Fitting a minibinder to a helical surface of mixed polarity

A surface that mixes hydrophobic side chains with amides and lysines poses a double problem: a binder must cover the greasy parts without stranding polar groups away from water. The site considered here, formed by helices with adjoining strands and loops, lay on the GTP cyclohydrolase 1 type 2 homolog of Buchnera aphidicola subsp. Baizongia pistaciae.

Target sequence: MNNFELEKIVNKKLNSNQYNDVIPNGLQIEGRPKIKKIVTGVTACQLLIDLAISNNAHGIIVHHGLFWDNHPKIIKGIYRHRIKSILANNINLYSWHFPLDVHPILGNNAQIGHILNINVRGYIKSCVPWGMLKEPIKSKDMSQLITQKFHRVPFYYGNNITQNIHKIAWCSGKGQKFINFIPEYGVDTFLTGEVSEETIHFAHENKLHFFSIGHHASEINGIKALTNWLKIKFSLDINFINIDNPI

Starting minibinder, 71 residues: SPFRAILDNPELYPEYLAEARAESRALRARIRERGGATEDELSRLRDVIFVMVFKLDDDNPEFQAVRRILQ

This is the structural model for those sequences.
């Protein structure tokens, strides 16, 4: 498959061009034009790049790429090593960030909802789903389910709340700022990938159950779903590699 | 989860797709006859569309029929 054709196919599937994002979605580093073998992962860290090289990959697809709008446009240190490794091996680097969070089936948020059996009912700020569990459950049972499904014990706040968990708003990654919009939707629970000090005060004062499932843990399933779509739909030689991350 | 099963065993995808399409046809027929979907039927159609997405295009009539019920 041609390297620009792959970008076009994924951009169309994810509707990438309809979003403003803090990274350039699509092809971030151009490599060889013909792609036969692809490695996928959450983040373009050095270990993923080294594994892609050792597997003779022609492309790398990640959720977290190398270029961020709020980073200096300076190639030093670890970024120099990553970029050198990619360029020296003629590897294409692709990144899909926000489009891969919000896609209603493949996206990280859709995957979390599906894994936790949440029936989607609406969206906060057009990007944070909320919905209902089939049955209310205790916060301890939700923590156990998250631990089982995401392989990480979540951070939980809500021991002062006797109400069961039933109506959940959620998003992957660094979504704790969205807690400010949650109270007006009548949900009892907010779930995301990170927590800040002020998050706990908002949860306490609004009587919300709060979970942080982990940033990395919350963003594995979107890139896996994209990998599987490319493999099945286009018969690509494409494989996901997990790089452990405790967050 | 169907996603984990398919990711671990992509060679079995044709069987998963066949099962999902058969279930979709049965559920949609029941929903049409009754004039509405139950919560269980919506949950099962979500499982179905999560399997179908890997092969059926967004404009595929069968895929669209499931999406319209879920919207």
């Amino acid at each position: 498959m041609n390297n620009f054709e792959l970008e076009k196919i994924v951009n169309k599937k994810l509707n990438s061009n309809q979003y403003n994002d803090v990274i350039p979605n699509g092809l971030q580093i151009e490599g060889r034009p013909k792609i036969k073998k692809i490695v996928t992962g959450v983040t373009a860290c050095q270990l993923l790049i080294d594994l892609a090289i050792s597997n003779n990959a022609h492309g790398i697809i990640v959720h977290h790429g190398l270029f961020w709008d709020n980073h200096p446009k300076i190639i030093k240190g670890i970024y120099r090593h990553r970029i050198k490794s990619i360029l020296a091996n003629n590897i294409n680097l692709y990144s899909w960030h926000f489009p891969l969070d919000v896609h209603p089936i493949l996206g990280n948020n859709a995957q979390i909802g599906h894994i936790l059996n949440i029936n989607v009912r609406g969206y906060i700020k057009s990007c944070v789903p909320w919905g209902m569990l089939k049955e209310p459950i205790k916060s301890k049972d939700m923590s156990q389910l998250i631990t089982q499904k995401f392989h990480r014990v979540p951070f939980y706040y809500g021991n002062n709340i006797t109400q069961n968990i039933h109506k959940i708003a959620w998003c992957s990654g660094k979504g704790q700022k969205f807690i400010n919009f949650i109270p007006e939707y009548g949900v009892d629970t907010f779930l995301t990938g990170e927590v800040s000090e002020e998050t706990i005060h908002f949860a306490h004062e609004n009587k919300l159950h709060f979970f942080s499932i982990g940033h990395h843990a919350s963003e594995i399933n979107g890139i896996k779903a994209l990998t599987n779509w490319l493999k099945i739909k286009f018969s690509l030689d494409i494989n996901f590699i997990n790089i452990d991350n405790p967050i | 989860s169907p996603f984990r099963a398919i990711l671990d065993n992509p060679e079995l995808y044709p069987e998963y797709l066949a099962e999902a399409r058969a279930e979709s046809r049965a559920l949609r027929a029941r929903i049409r006859e009754r004039g509405g979907a139950t919560e269980d039927e919506l949950s099962r159609l979500r499982d179905v569309i999560f399997v179908m997405v890997f092969k059926l295009d967004d404009d595929n009539p069968e895929f669209q029929a499931v999406r319209r019920i879920l919207q």

All structures and binding effects described here were computed, not measured. Each variant was made from the best design so far, called the template. Lys13 and all residues numbered above 100 belong to the target; the rest belong to the binder.

The first variant combined V53A and F54M in helix 3, where Val53 had touched Ile105 and Leu106, and Phe54 had lain against Ala225, Asn228, Trp229 and Ile232. Compared with the template, it showed a slight loss of predicted affinity and was set aside. Ala53 no longer reached Leu106, nor Met54 Ala225, suggesting thinner hydrophobic coverage.

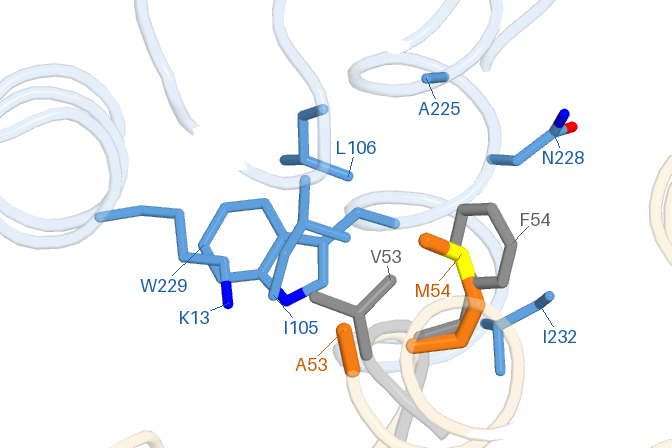
V53A and F54M near Ile105, Leu106 and Trp229, with old side chains gray, new ones orange and target residues blue. Each close-up shows one of several predicted models, with close polar atoms joined by dashes; the discussion ignores those that don't recur across predictions.

The second variant joined F54M to F3Y and L42R. Phe3, in helix 1, had rested on Gln111, while Leu42 had no lasting partner. This variant was predicted to bind more tightly and became the template. Tyr3 hydrogen-bonded to Gln111 and reached His114, Arg42 remained free, and Met54 sat as in the first variant. A hydroxyl-bearing ring plausibly suited those polar neighbours, although its contribution was not isolated.

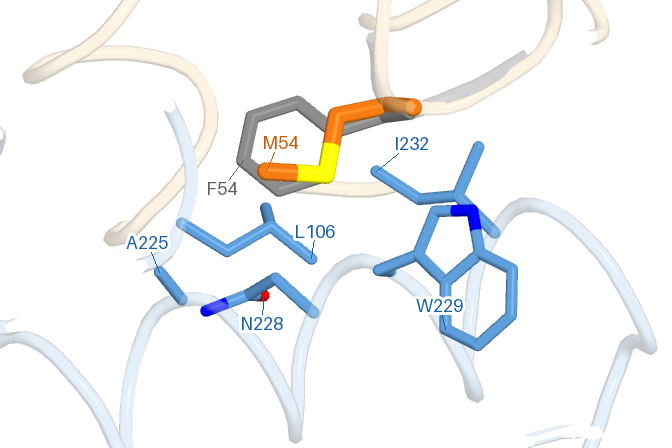
F54M beside target Ala225, Asn228, Trp229 and Ile232.

Next came R4E, L7M, R46S and K55V. Arg4 had contacted Gln111 and Ile115, Leu7 had touched Asn228, and Arg46 and Lys55 had hydrogen-bonded to Asn119 and Lys233, respectively. For modelled binding, the set was inconsequential, and the template stood. Glu4 formed a salt bridge with Lys149, Met7 stayed on Asn228 and Val55 kept the backbone bond, but Ser46 lost Asn119. Gains and losses may have cancelled.

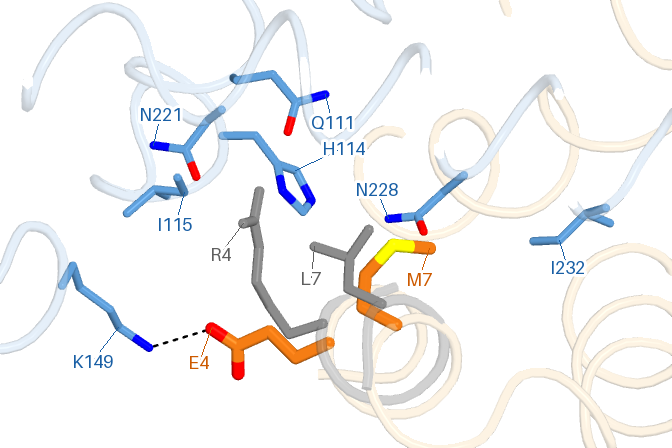
R4E and L7M near target Gln111, Lys149 and Asn228.

Another variant carried Y13L, R46S, D47H and D58Y. Tyr13 had covered Ile232, Arg46 and Asp47 had bonded to Asn119 and His114, and Asp58 had paired with target Lys13. Far weaker binding was predicted, and the variant was dropped. It could not be placed reliably on the target, so blaming the removal of polar anchors remained conjecture.

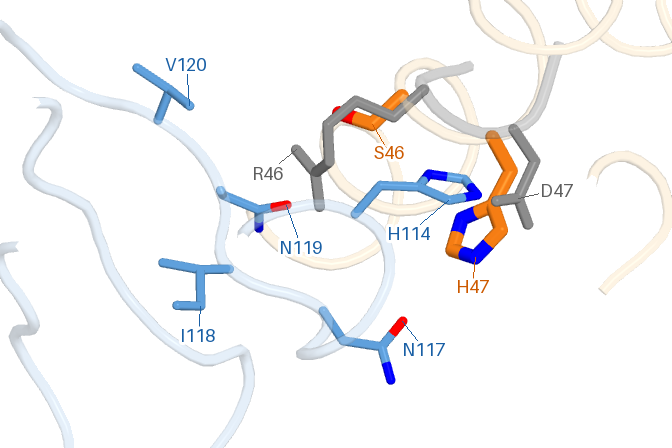
R46S and D47H near target His114 and Asn119.

S1H, L7Q, F50V and D58Q were then combined. Ser1 had grazed His114, Leu7 had met Asn228, Phe50 had spanned Ile105, Ala110 and His114, and Asp58 had bridged to target Lys13. The computation suggested much weaker binding than the template's, and the mutations were discarded. No trustworthy arrangement emerged; losing hydrophobic bulk and a charge together was a possible cause.

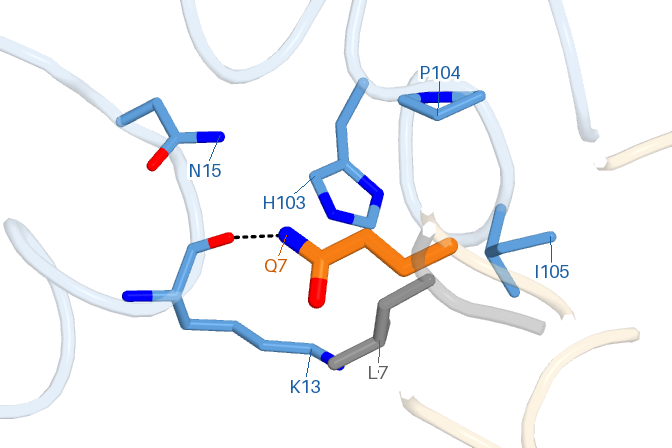
L7Q, with the old binder laid onto the new pose, near target Lys13, His103 and Ile105.

V53M and M54W enlarged neighbouring residues: Val53, which had touched Ile105, and Met54, which had touched Asn228, Trp229 and Ile232. The pair showed a large loss of computed affinity and was not retained. Both new side chains reached Leu106 and Trp54 added Ala225, yet Tyr3 left His114 and Arg4 left Gln111. The extra bulk may have shifted helix 1.

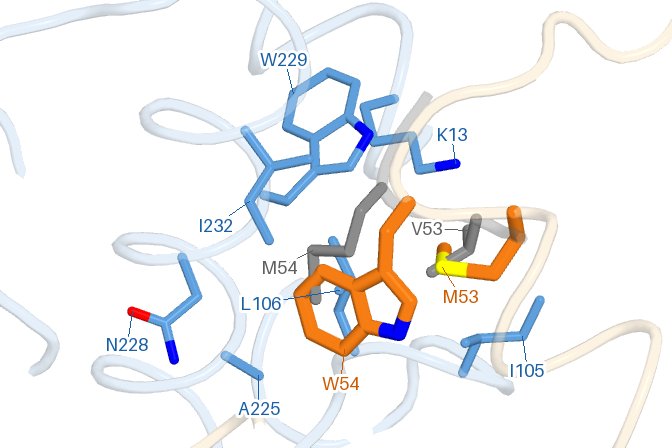
V53M and M54W among target Ile105, Leu106, Ala225 and Trp229.

V53G and D57P replaced the valine on Ile105 and the loop aspartate paired with Lys233. This variant was predicted to bind far less tightly, leaving the template unchanged. Its position on the target was uncertain. Glycine tends to destabilize helices and proline cannot form a salt bridge, so either could have contributed.

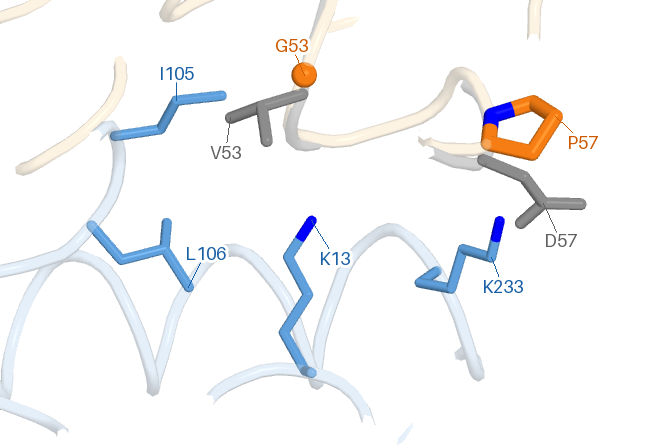
V53G and D57P near target Ile105 and Lys233.

S1V, Y13V and R46T altered residues that had brushed His114, covered Ile232 and bonded to Asn119, respectively. They made little difference to predicted binding and were not adopted. Val1 had no stable partner, Val13 still met Ile232, and Thr46 leaned on His114, perhaps compensating for the lost hydrogen bond.

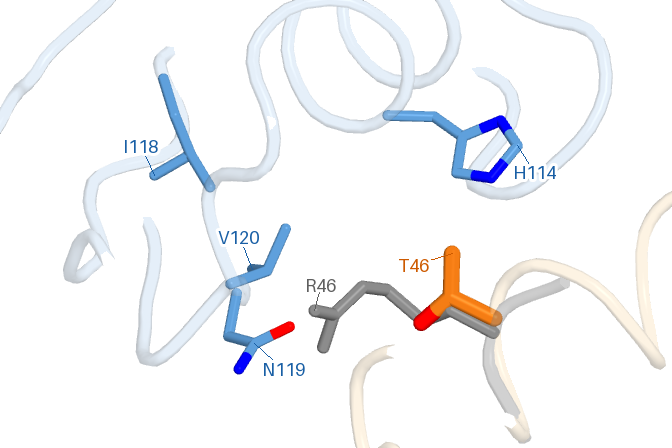
R46T near target His114 and Asn119.

I6L and L7M both lay in helix 1, where Ile6 had skimmed Asn228 and Ile232, and Leu7 had rested on Asn228. Stronger binding was expected of this variant, which became the template. Leu6 remained peripheral, whereas Met7 reached Lys224 and Ala225 and made a backbone hydrogen bond with Asn228. Its flexible, unbranched chain probably fitted along the target helix, although L7M had brought no net gain in different company earlier.

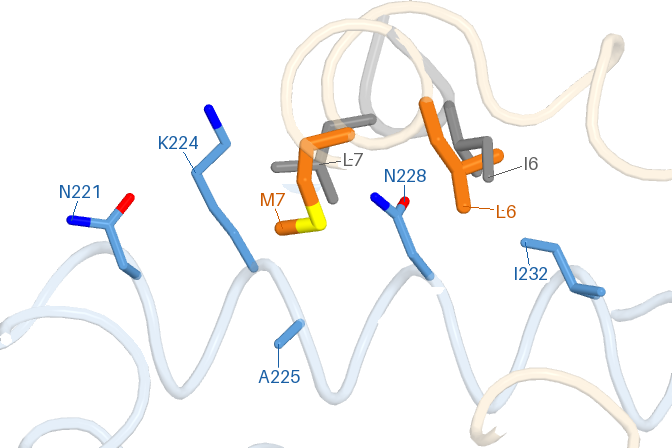
I6L and L7M beside target Lys224, Ala225 and Asn228.

The following variant carried M7L, F50M, V53T and M54L. Met7 had held the contacts just described; Phe50 had covered Ile105, Ala110, Gln111 and His114; Val53 had met Ile105; and Met54 had met Asn228, Trp229 and Ile232. Taken together, the mutations were predicted to loosen binding and were rejected. Thr53 gained a hydrogen bond to target Lys13, but Leu7 lost Lys224 and Ala225, Met50 kept only His114, and Leu54 lost Asn228. Reduced packing presumably outweighed the new bond.

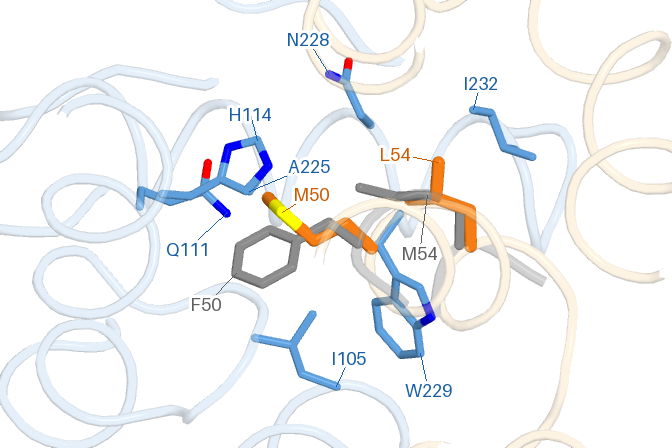
F50M and M54L near target His114, Asn228 and Trp229.

L6N, E39Q and D47Q introduced amides. Leu6 had been marginal, Glu39 had engaged Asn119 and Arg121, and Asp47 had bonded to His114. Relative to the template, predicted affinity fell sharply, and the variant was abandoned. Asn6 stayed marginal, Gln39 merely rested on Asn119, Gln47 scarcely reached His114, and Tyr3 lost its partners. The carboxylates probably complemented the target's arginine and histidine better than neutral amides could.

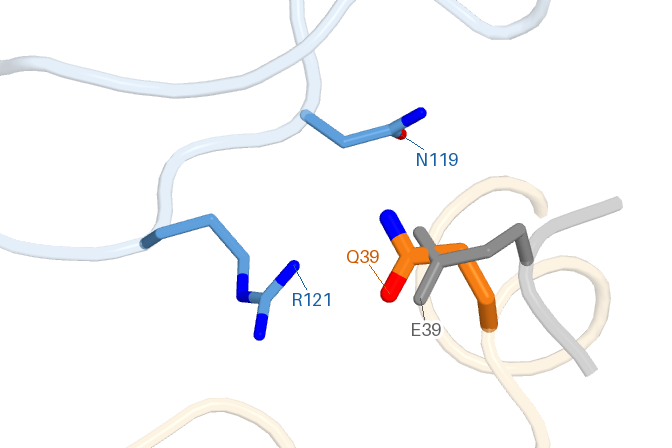
E39Q beside target Asn119 and Arg121.

Y13A, A37P, R46T and K55V followed. Tyr13 and Lys55 had touched Ile232, Arg46 had bonded to Asn119 and Val120, and Ala37 had sat in a loop without a partner. This variant was modelled as binding more tightly and became the template. Thr46 settled against His114, Val55 preserved the backbone bond to Lys233, and Ala13 only grazed Ile232. Pro37 made no steady contact but may have stiffened its loop. The contacts did not clearly explain the gain, and R46T and K55V had each appeared in neutral variants.

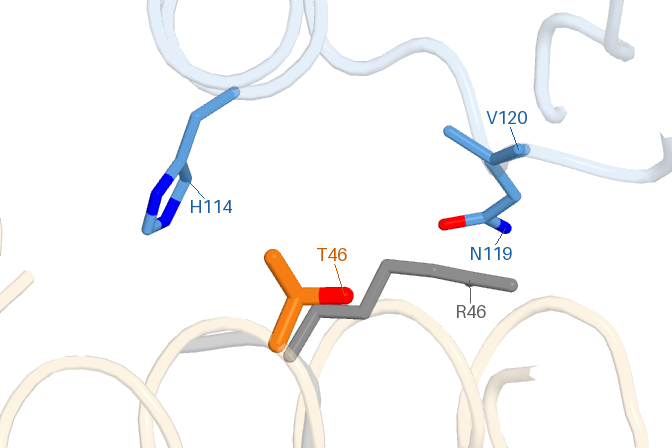
R46T beside target His114, Asn119 and Val120.

M7Q and R42L changed the methionine lying along Asn221, Lys224 and Ala225, and the arginine now against Asn119 and the like-charged Arg121. For predicted binding, the pair was harmful, so the template stayed. Gln7 bonded to His114 instead, Tyr3 lost its hold there, and Leu42 made only glancing contact. Any relief of charge repulsion was apparently outweighed by lost packing.

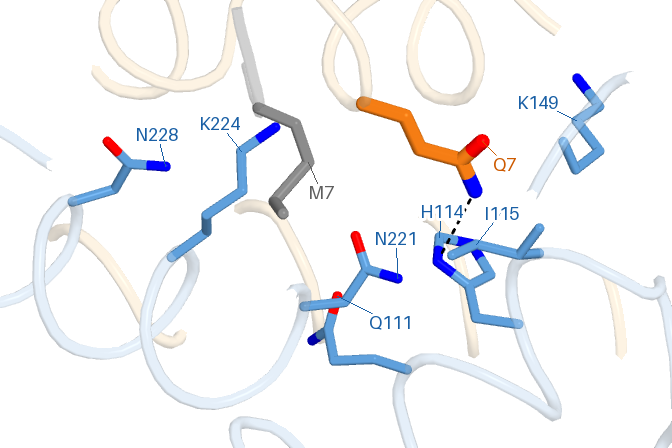
M7Q near target His114, Asn221 and Lys224.

In the variant with R4E, R34A and I49Y, neither arginine had held a steady contact, while Ile49 had touched Ile105. Slightly weaker binding was expected, and it was passed over. Glu4 paired with Lys149, Ala34 stayed free and Tyr49 kept Ile105. Met7, however, slipped from Asn221 and Lys224, possibly offsetting the new salt bridge.

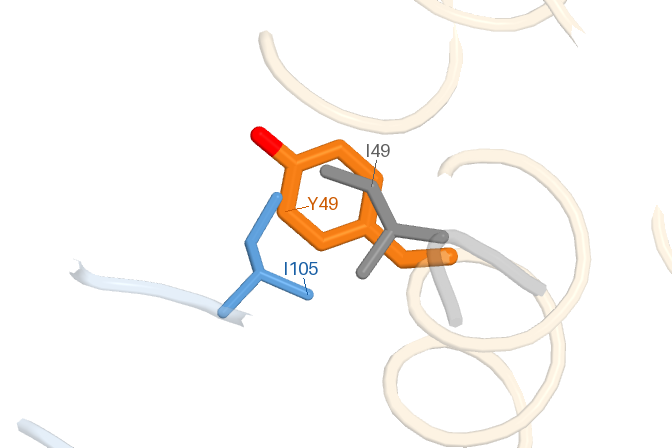
I49Y against target Ile105.

M7Q was also paired with D57P, replacing the methionine on Asn221, Lys224 and Ala225 and the aspartate bridged to Lys233. By prediction, this variant bound far less tightly than the template. Gln7 bonded to Lys149, Pro57 hardly met Lys233, and Tyr3 again lost contacts. Disturbing helix 1 and the loop together probably compounded the damage.

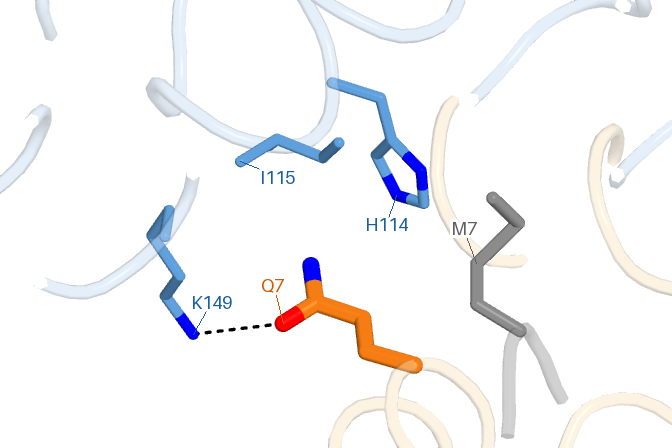
M7Q, with the old binder laid onto the new pose, near target His114, Ile115 and Lys149.

The best design was therefore the twelfth variant, carrying F3Y, I6L, L7M, Y13A, A37P, L42R, R46T, F54M and K55V. Its interface was modelled with confidence, and its predicted binding was far better than that of the start.

Final sequence: SPYRALMDNPELAPEYLAEARAESRALRARIRERGGPTEDERSRLTDVIFVMVMVLDDDNPEFQAVRRILQ

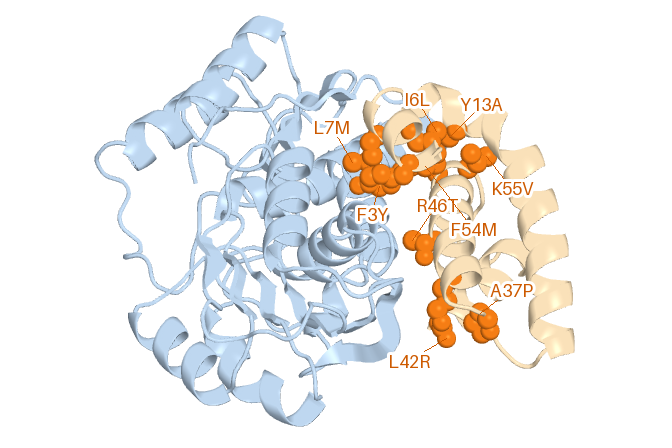
The final complex, with the target pale blue, the binder pale orange and mutated side chains as orange spheres.

Although no mutation was tested alone, the predictions favored a consistent pattern. Helix 1 did best with a hydrogen-bonding aromatic, Tyr3, against Gln111 and His114, and a flexible hydrophobe, Met7, along Lys224 and Ala225. Helix 3 did best with aromatic Phe50 on His114, branched Ile49 and Val53 on Ile105, and medium-sized Met54 on Trp229. Around these, the predictions favored acids at binder positions 39, 47, 57 and 58, facing target Arg121, His114, Lys233 and Lys13, while binder positions 13, 46 and 55 tolerated smaller side chains. They argued against glutamine at position 7, shrinking Phe50 or Val53, enlarging positions 53 and 54 together, and removing those acids.